Interviewer: How does a binder grip a surface that mixes flat aromatic rings with flexible, charged arginines? That is the problem posed by this site on a winged helix-turn-helix transcriptional regulator from Bacillota.

The target sequence: MENTTAVLKAVADDTRMKIVKLLLQYNYCVGALARRLELTEAAVSQHIKVLREAGLLVGEKRGHFMHYDVDREQLRTLASELEKLAEIKKEECKPQDEACTKKKENTHHRDCKCHKS

The starting minibinder, 85 residues long: GPEETVDESGNVNLVYPDVSPAAAARVNRRLIRYVERFGPHVDFNQDLQDGTLYLEIIFNNMSEADKERVTREVKRIAAEVVAEQ

Computed backbone of the complex, before any changes:
Amino acid sequence: MENTTAVLKAVADDTRMKIVKLLLQYNYCVGALARRLELTEAAVSQHIKVLREAGLLVGEKRGHFMHYDVDREQLRTLASELEKLAEIKKEECKPQDEACTKKKENTHHRDCKCHKS
Amino acid sequence: GPEETVDESGNVNLVYPDVSPAAAARVNRRLIRYVERFGPHVDFNQDLQDGTLYLEIIFNNMSEADKERVTREVKRIAAEVVAEQ
């Protein structure tokens, strides 16, 4: 839950979403990202720091240079948690609600907002 | 020539000793111009540390033959600039 919120906050930015998409598609370094996004290397490095601190990017030194990859499992976890939110069921209304106990007297049929189980 | 290694991802690393900051900047400018013709398939990384120039050629979806051709041209460009200093 807390990690999911951190990942969501980290990708709630147009630039960071673009960085994630590019790194999912290609092996890019900070310099390449900066050139393609028309940002400074310092700006890209700051965005990468945010993504890495949220756990969405993993850094690995390959030879002299650092390389970053997207943790796809973190993305799948975020998606699963969002799906769980969509599946939350409303609490059942109890029969003593006055709107639910009113008898329908007319040609119109109208259910109250409460559900019987 | 330069020390050359290939990492597990297929990226080529090159090391050039005794390179001035001006030469490193010129290598950078020429390599940017060269690699842009390949779109997302070729990129590079560069760092100058204590007079040693480190280059990394990054490949995406490229045949071994094309990787060899690109590596050869990158080496030619870097060697030319370094020789002029």

Designer: Rings generally suit close packing, while arginines need polar partners. Every structure and effect on binding here is a computational prediction, not a measurement.

Interviewer: The binder's loop residue N60 rests against target Y26 and N27 and hydrogen-bonds to the N27 backbone. Does N60E improve predicted binding?

Designer: No, it makes it worse. Glutamate only grazes target Q25, Y26 and N27. It lacks asparagine's hydrogen-bond donor, which probably costs the backbone bond.

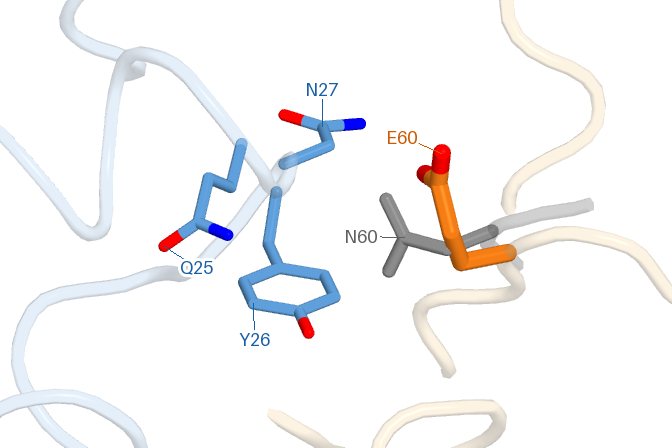
N60E near target Q25, Y26 and N27, with the old side chain gray, the new one orange and target residues blue. Dashes in these pictures mark polar contacts in a single prediction; the text goes by what most predictions agree on, which may be fewer bonds.

Interviewer: N45, on the binder's third strand, lies against target C29 and F65. Does N45G improve binding, or is it a liability?

Designer: It improves predicted binding and is kept. Glycine makes little contact itself, but binder N11 gains a hydrogen bond to target N27, and target Y28 gains a backbone hydrogen bond with binder P40 and packing from I58. Removing the side chain may let the surfaces settle closer.

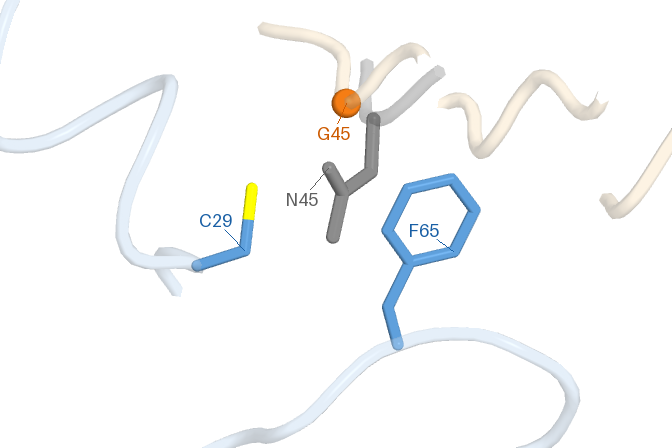
N45G beside target C29 and F65.

Interviewer: That glycine just brushes target C29, R35 and F65. Is the G45M variant's modelled binding stronger or weaker?

Designer: Weaker, so glycine stays. Methionine presses against C29 and F65, but the new bonds from binder N11 and P40 disappear, as does binder D43's salt bridge to target R36. Like asparagine, it seems to prop the surfaces apart.

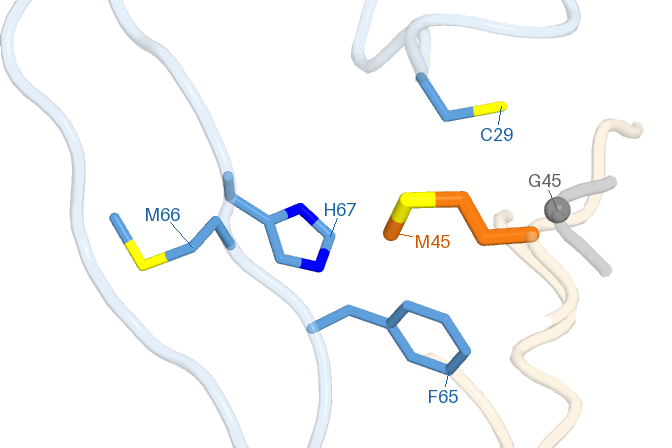
G45M with target C29, F65, M66 and H67.

Interviewer: Binder R37, in the first helix, has no steady target contact, and Q49, on the third strand, skims target H64. Is R37Q with Q49E predicted to improve on the best design so far?

Designer: No, it's roughly equal, and neither is kept. Q37 still finds no partner, and E49 stays at the fringe of H64.

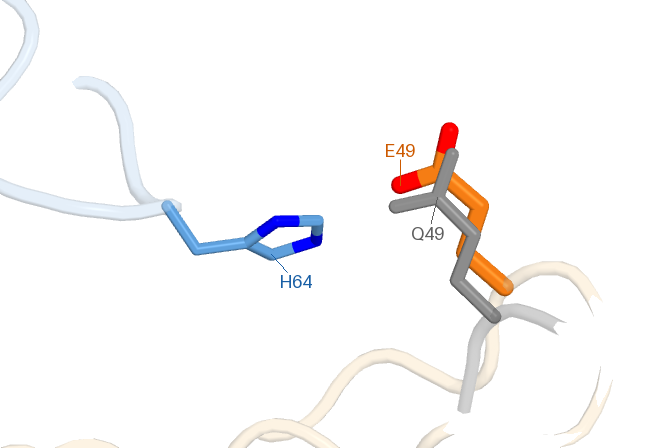
Q49E near target H64.

Interviewer: The binder's loop residue N61 has no stable contact with the target. Does N61Y improve predicted binding?

Designer: Yes, and it carries forward. Tyrosine hydrogen-bonds to the backbone of target Q25 and leans on Y26. Its long ring and terminal hydroxyl apparently reach partners that asparagine cannot.

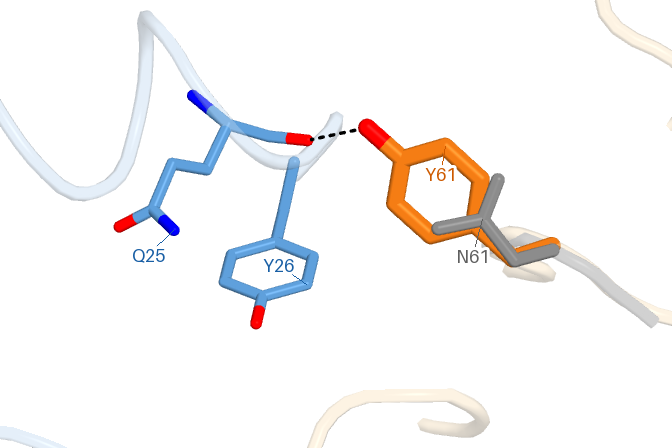
N61Y beside target Q25 and Y26.

Interviewer: E8, in a binder loop, has no steady contact at this stage. Does E8S help, or is it a liability?

Designer: Neither; it's computed to be neutral and is dropped. Serine doesn't engage the target either.

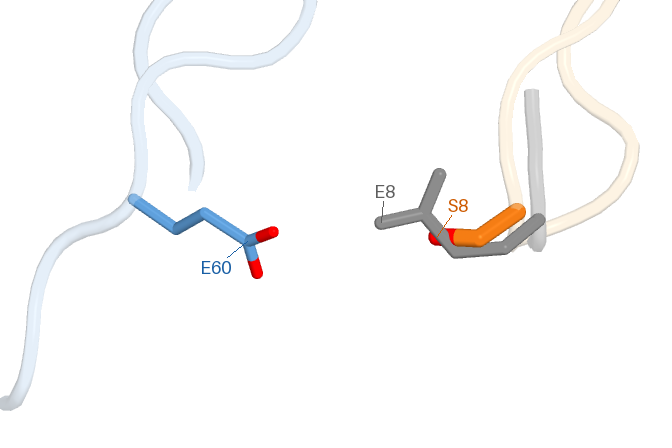
E8S near target E60.

Interviewer: On the binder's third strand, F44 meets target R35 through packing and a backbone hydrogen bond, while D47 hydrogen-bonds to target H64 and touches H64 and F65. With F44Q and D47T, is binding stronger or weaker?

Designer: Far weaker in the prediction. Q44 keeps only the backbone bond, and T47 only the F65 contact. Hydrogen bonds from binder N11 to target N27 and binder V42 to target R36 also vanish. Losing either the ring or the carboxylate could be responsible.

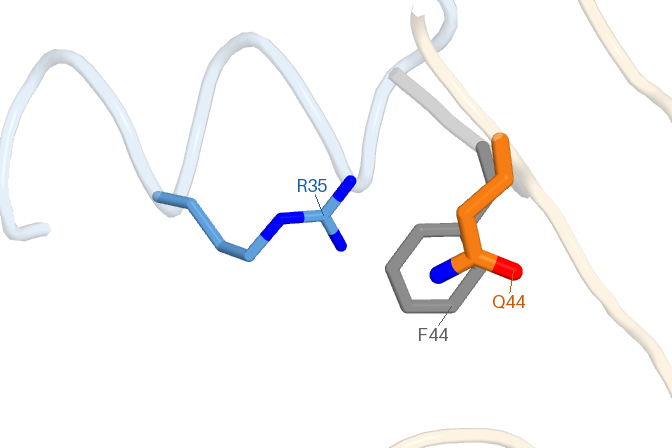
F44Q beside target R35.

Interviewer: Binder F44 therefore still holds target R35, and N60 contacts target Y26 and the N27 backbone. Is F44N with N60I predicted to beat the best design so far?

Designer: No, it's a large step backward. The binder can't be placed reliably, so its new contacts are unknown. Both an aromatic ring and a hydrogen-bonding amide are replaced, and their effects can't be separated.

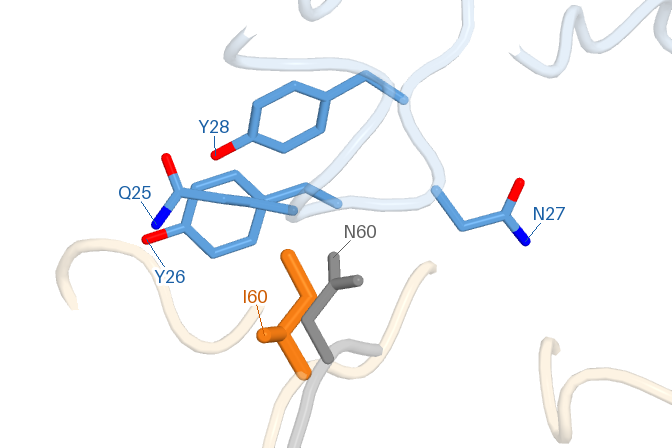
N60I with target Q25, Y26, N27 and Y28.

Interviewer: N13, on the binder's second strand, lightly touches target R62 and F65. Does N13Y improve predicted binding?

Designer: No, it's roughly neutral and isn't kept. Tyrosine settles against both, and binder Q49 gains a hydrogen bond to target H64, but binder D47 loses its packing there. The changes may cancel.

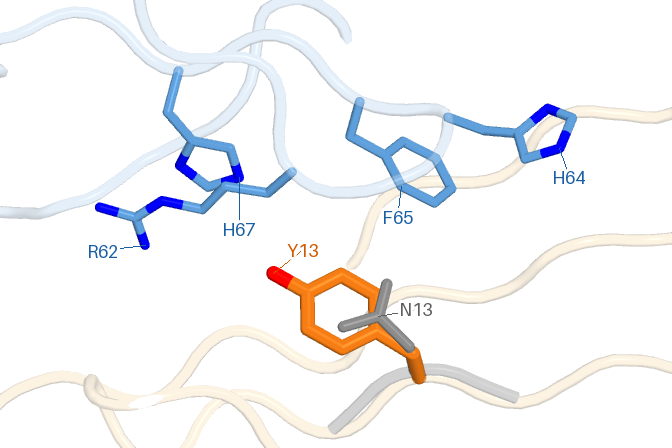
N13Y among target R62, H64, F65 and H67.

Interviewer: D43, on the binder's third strand, sits against target Y28 and A32 and forms salt bridges with R35 and R36. Is D43W an improvement or a liability?

Designer: A severe predicted liability. Tryptophan hydrogen-bonds to Y28 and contacts Y28, A32 and R35, but the salt bridges go. So do backbone hydrogen bonds from binder G39 and V42 to target R36, and from binder P40 to target Y28. A compact acid probably suits these arginines much better than a bulky, neutral ring.

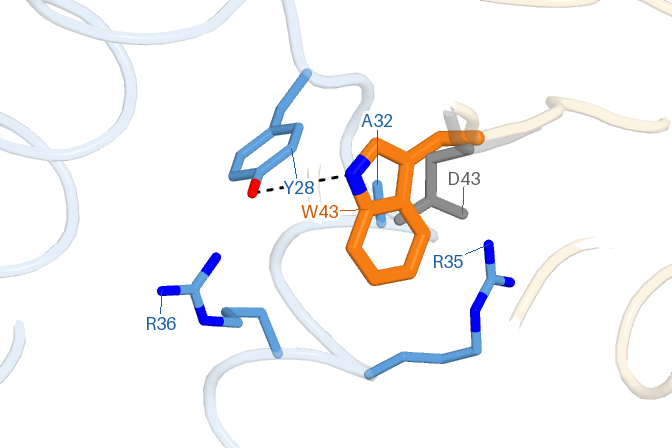
D43W with target Y28, A32, R35 and R36.

Interviewer: L55, on the binder's fourth strand, grazes target F65, while binder N60 holds target Y26 and N27. Do L55T and N60W make modelled binding stronger or weaker?

Designer: Far weaker. T55 still grazes F65. W60 spreads over target Y26, N27 and Y28 without the backbone bond, and binder N11, G39 and P40 lose their hydrogen bonds to the target. Tryptophan may crowd the interface, or threonine may unsettle the binder's fold.

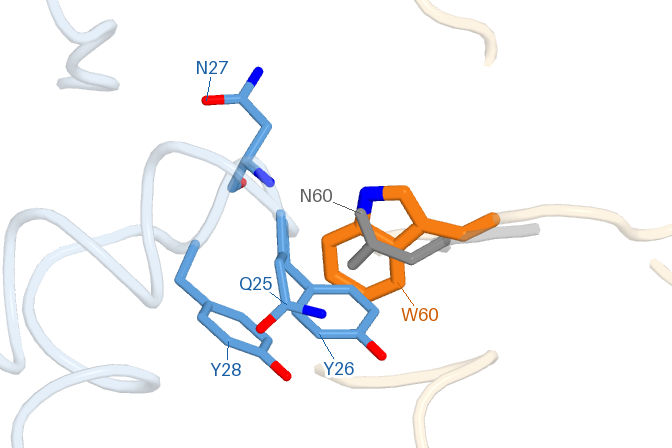
N60W beside target Q25, Y26, N27 and Y28.

Interviewer: Back at the binder's unengaged loop residue E8, is E8D a predicted improvement on the best design so far?

Designer: No, it's roughly equal, so E8 stays. The shorter acid finds no steady partner, just like serine.

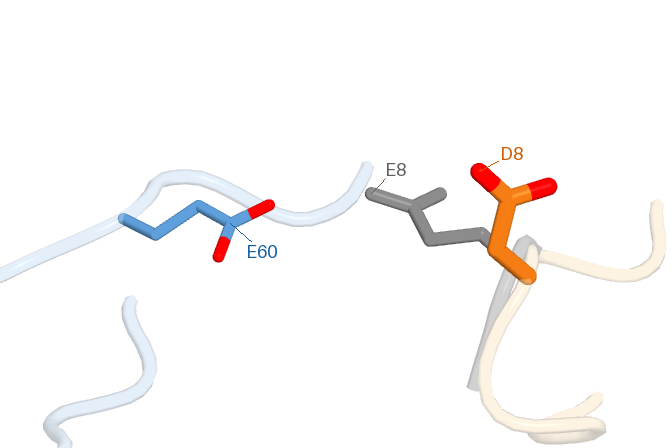
E8D near target E60.

Interviewer: R72, in the binder's second helix, makes no lasting target contact. Does R72A improve predicted binding?

Designer: No, it's about neutral and isn't adopted. Alanine makes none either, as expected away from the interface.

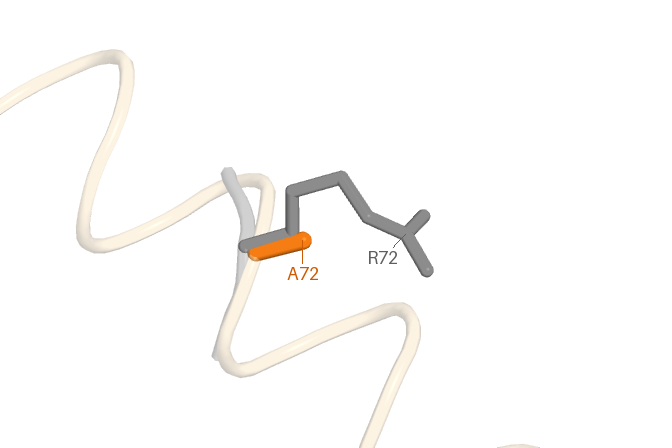
R72A, with no target residue close enough to draw.

Interviewer: The binder's loop residue G39 hydrogen-bonds through its backbone to target R36. Does G39E help or hurt?

Designer: It's predicted to hurt badly. Glutamate forms a salt bridge with R36, but that backbone bond goes, along with the bonds from binder N11, P40 and V42. Glycine may allow a loop shape that glutamate cannot easily adopt.

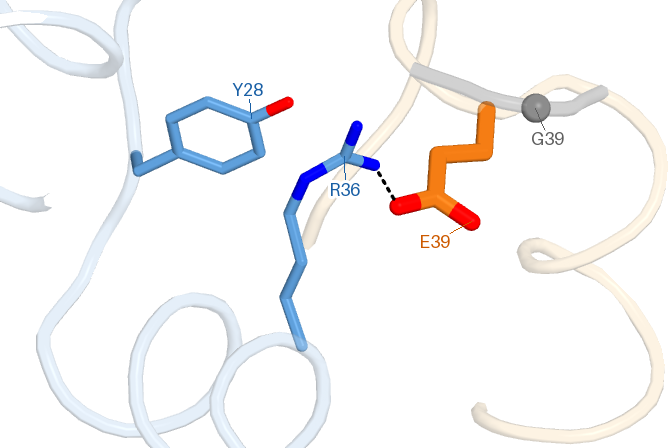
G39E with target Y28 and R36.

Interviewer: Binder F44 offers target R35 both its ring and a backbone hydrogen bond. Is the F44W variant's computed binding stronger or weaker?

Designer: Weaker. Tryptophan preserves both interactions, but I32, in the binder's first helix, loses contact with R35. The larger ring may nudge the arginine away from it.

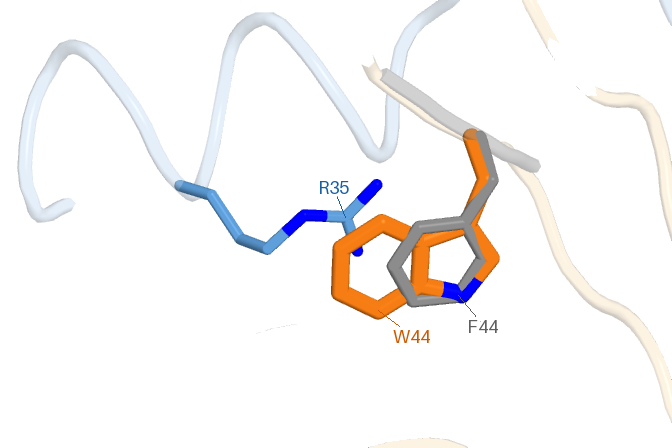
F44W beside target R35.

Interviewer: Binder N13 skims target R62 and F65, and Q46, on the third strand, also brushes F65. Is N13H with Q46I predicted to improve on the best design so far?

Designer: Yes, and both are kept. H13 rests against target R62, as binder D7 now does, while I46 still hardly reaches F65. Better packing around the arginine may help, as may isoleucine's preference for strands, but neither mutation can be credited alone.

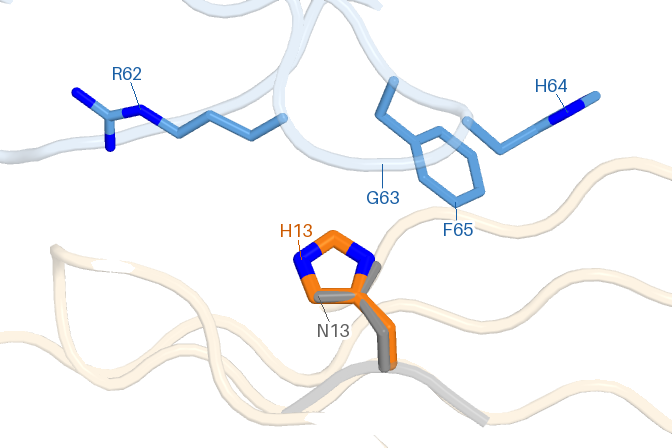
N13H with target R62, G63, H64 and F65.

Interviewer: Which design is best overall?

Designer: The one carrying N13H, N45G, Q46I and N61Y. Its predicted binding is far better than the starting design's, and its interface is modelled with confidence.

Its sequence: GPEETVDESGNVHLVYPDVSPAAAARVNRRLIRYVERFGPHVDFGIDLQDGTLYLEIIFNYMSEADKERVTREVKRIAAEVVAEQ

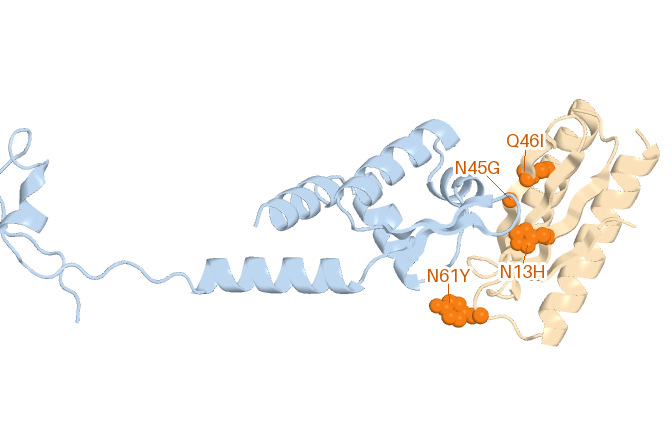
The final complex, with the target pale blue, the binder pale orange and side chains that differ from the start as orange spheres.

Interviewer: What does this target want from a binder?

Designer: Around target R35 and R36, the predictions favor a small acid at binder position 43, phenylalanine at 44 with I32 nearby, and glycine at 39, preserving the backbone hydrogen bonds. Along target Q25 to N27, they favor asparagine at 60 and tyrosine at 61. Opposite target C29 and F65, they favor no side chain at 45.

Binder D47, Y54, E56 and I58 cover the target's H64, F65 and H67 patch, though none is tested alone. Histidine at 13 and isoleucine at 46 are favored as a pair, while the changes at 8, 37, 49 and 72 matter little.

The predictions argue against bulk at 43 or 45, and against trading established backbone hydrogen bonds for a bigger ring or a new salt bridge.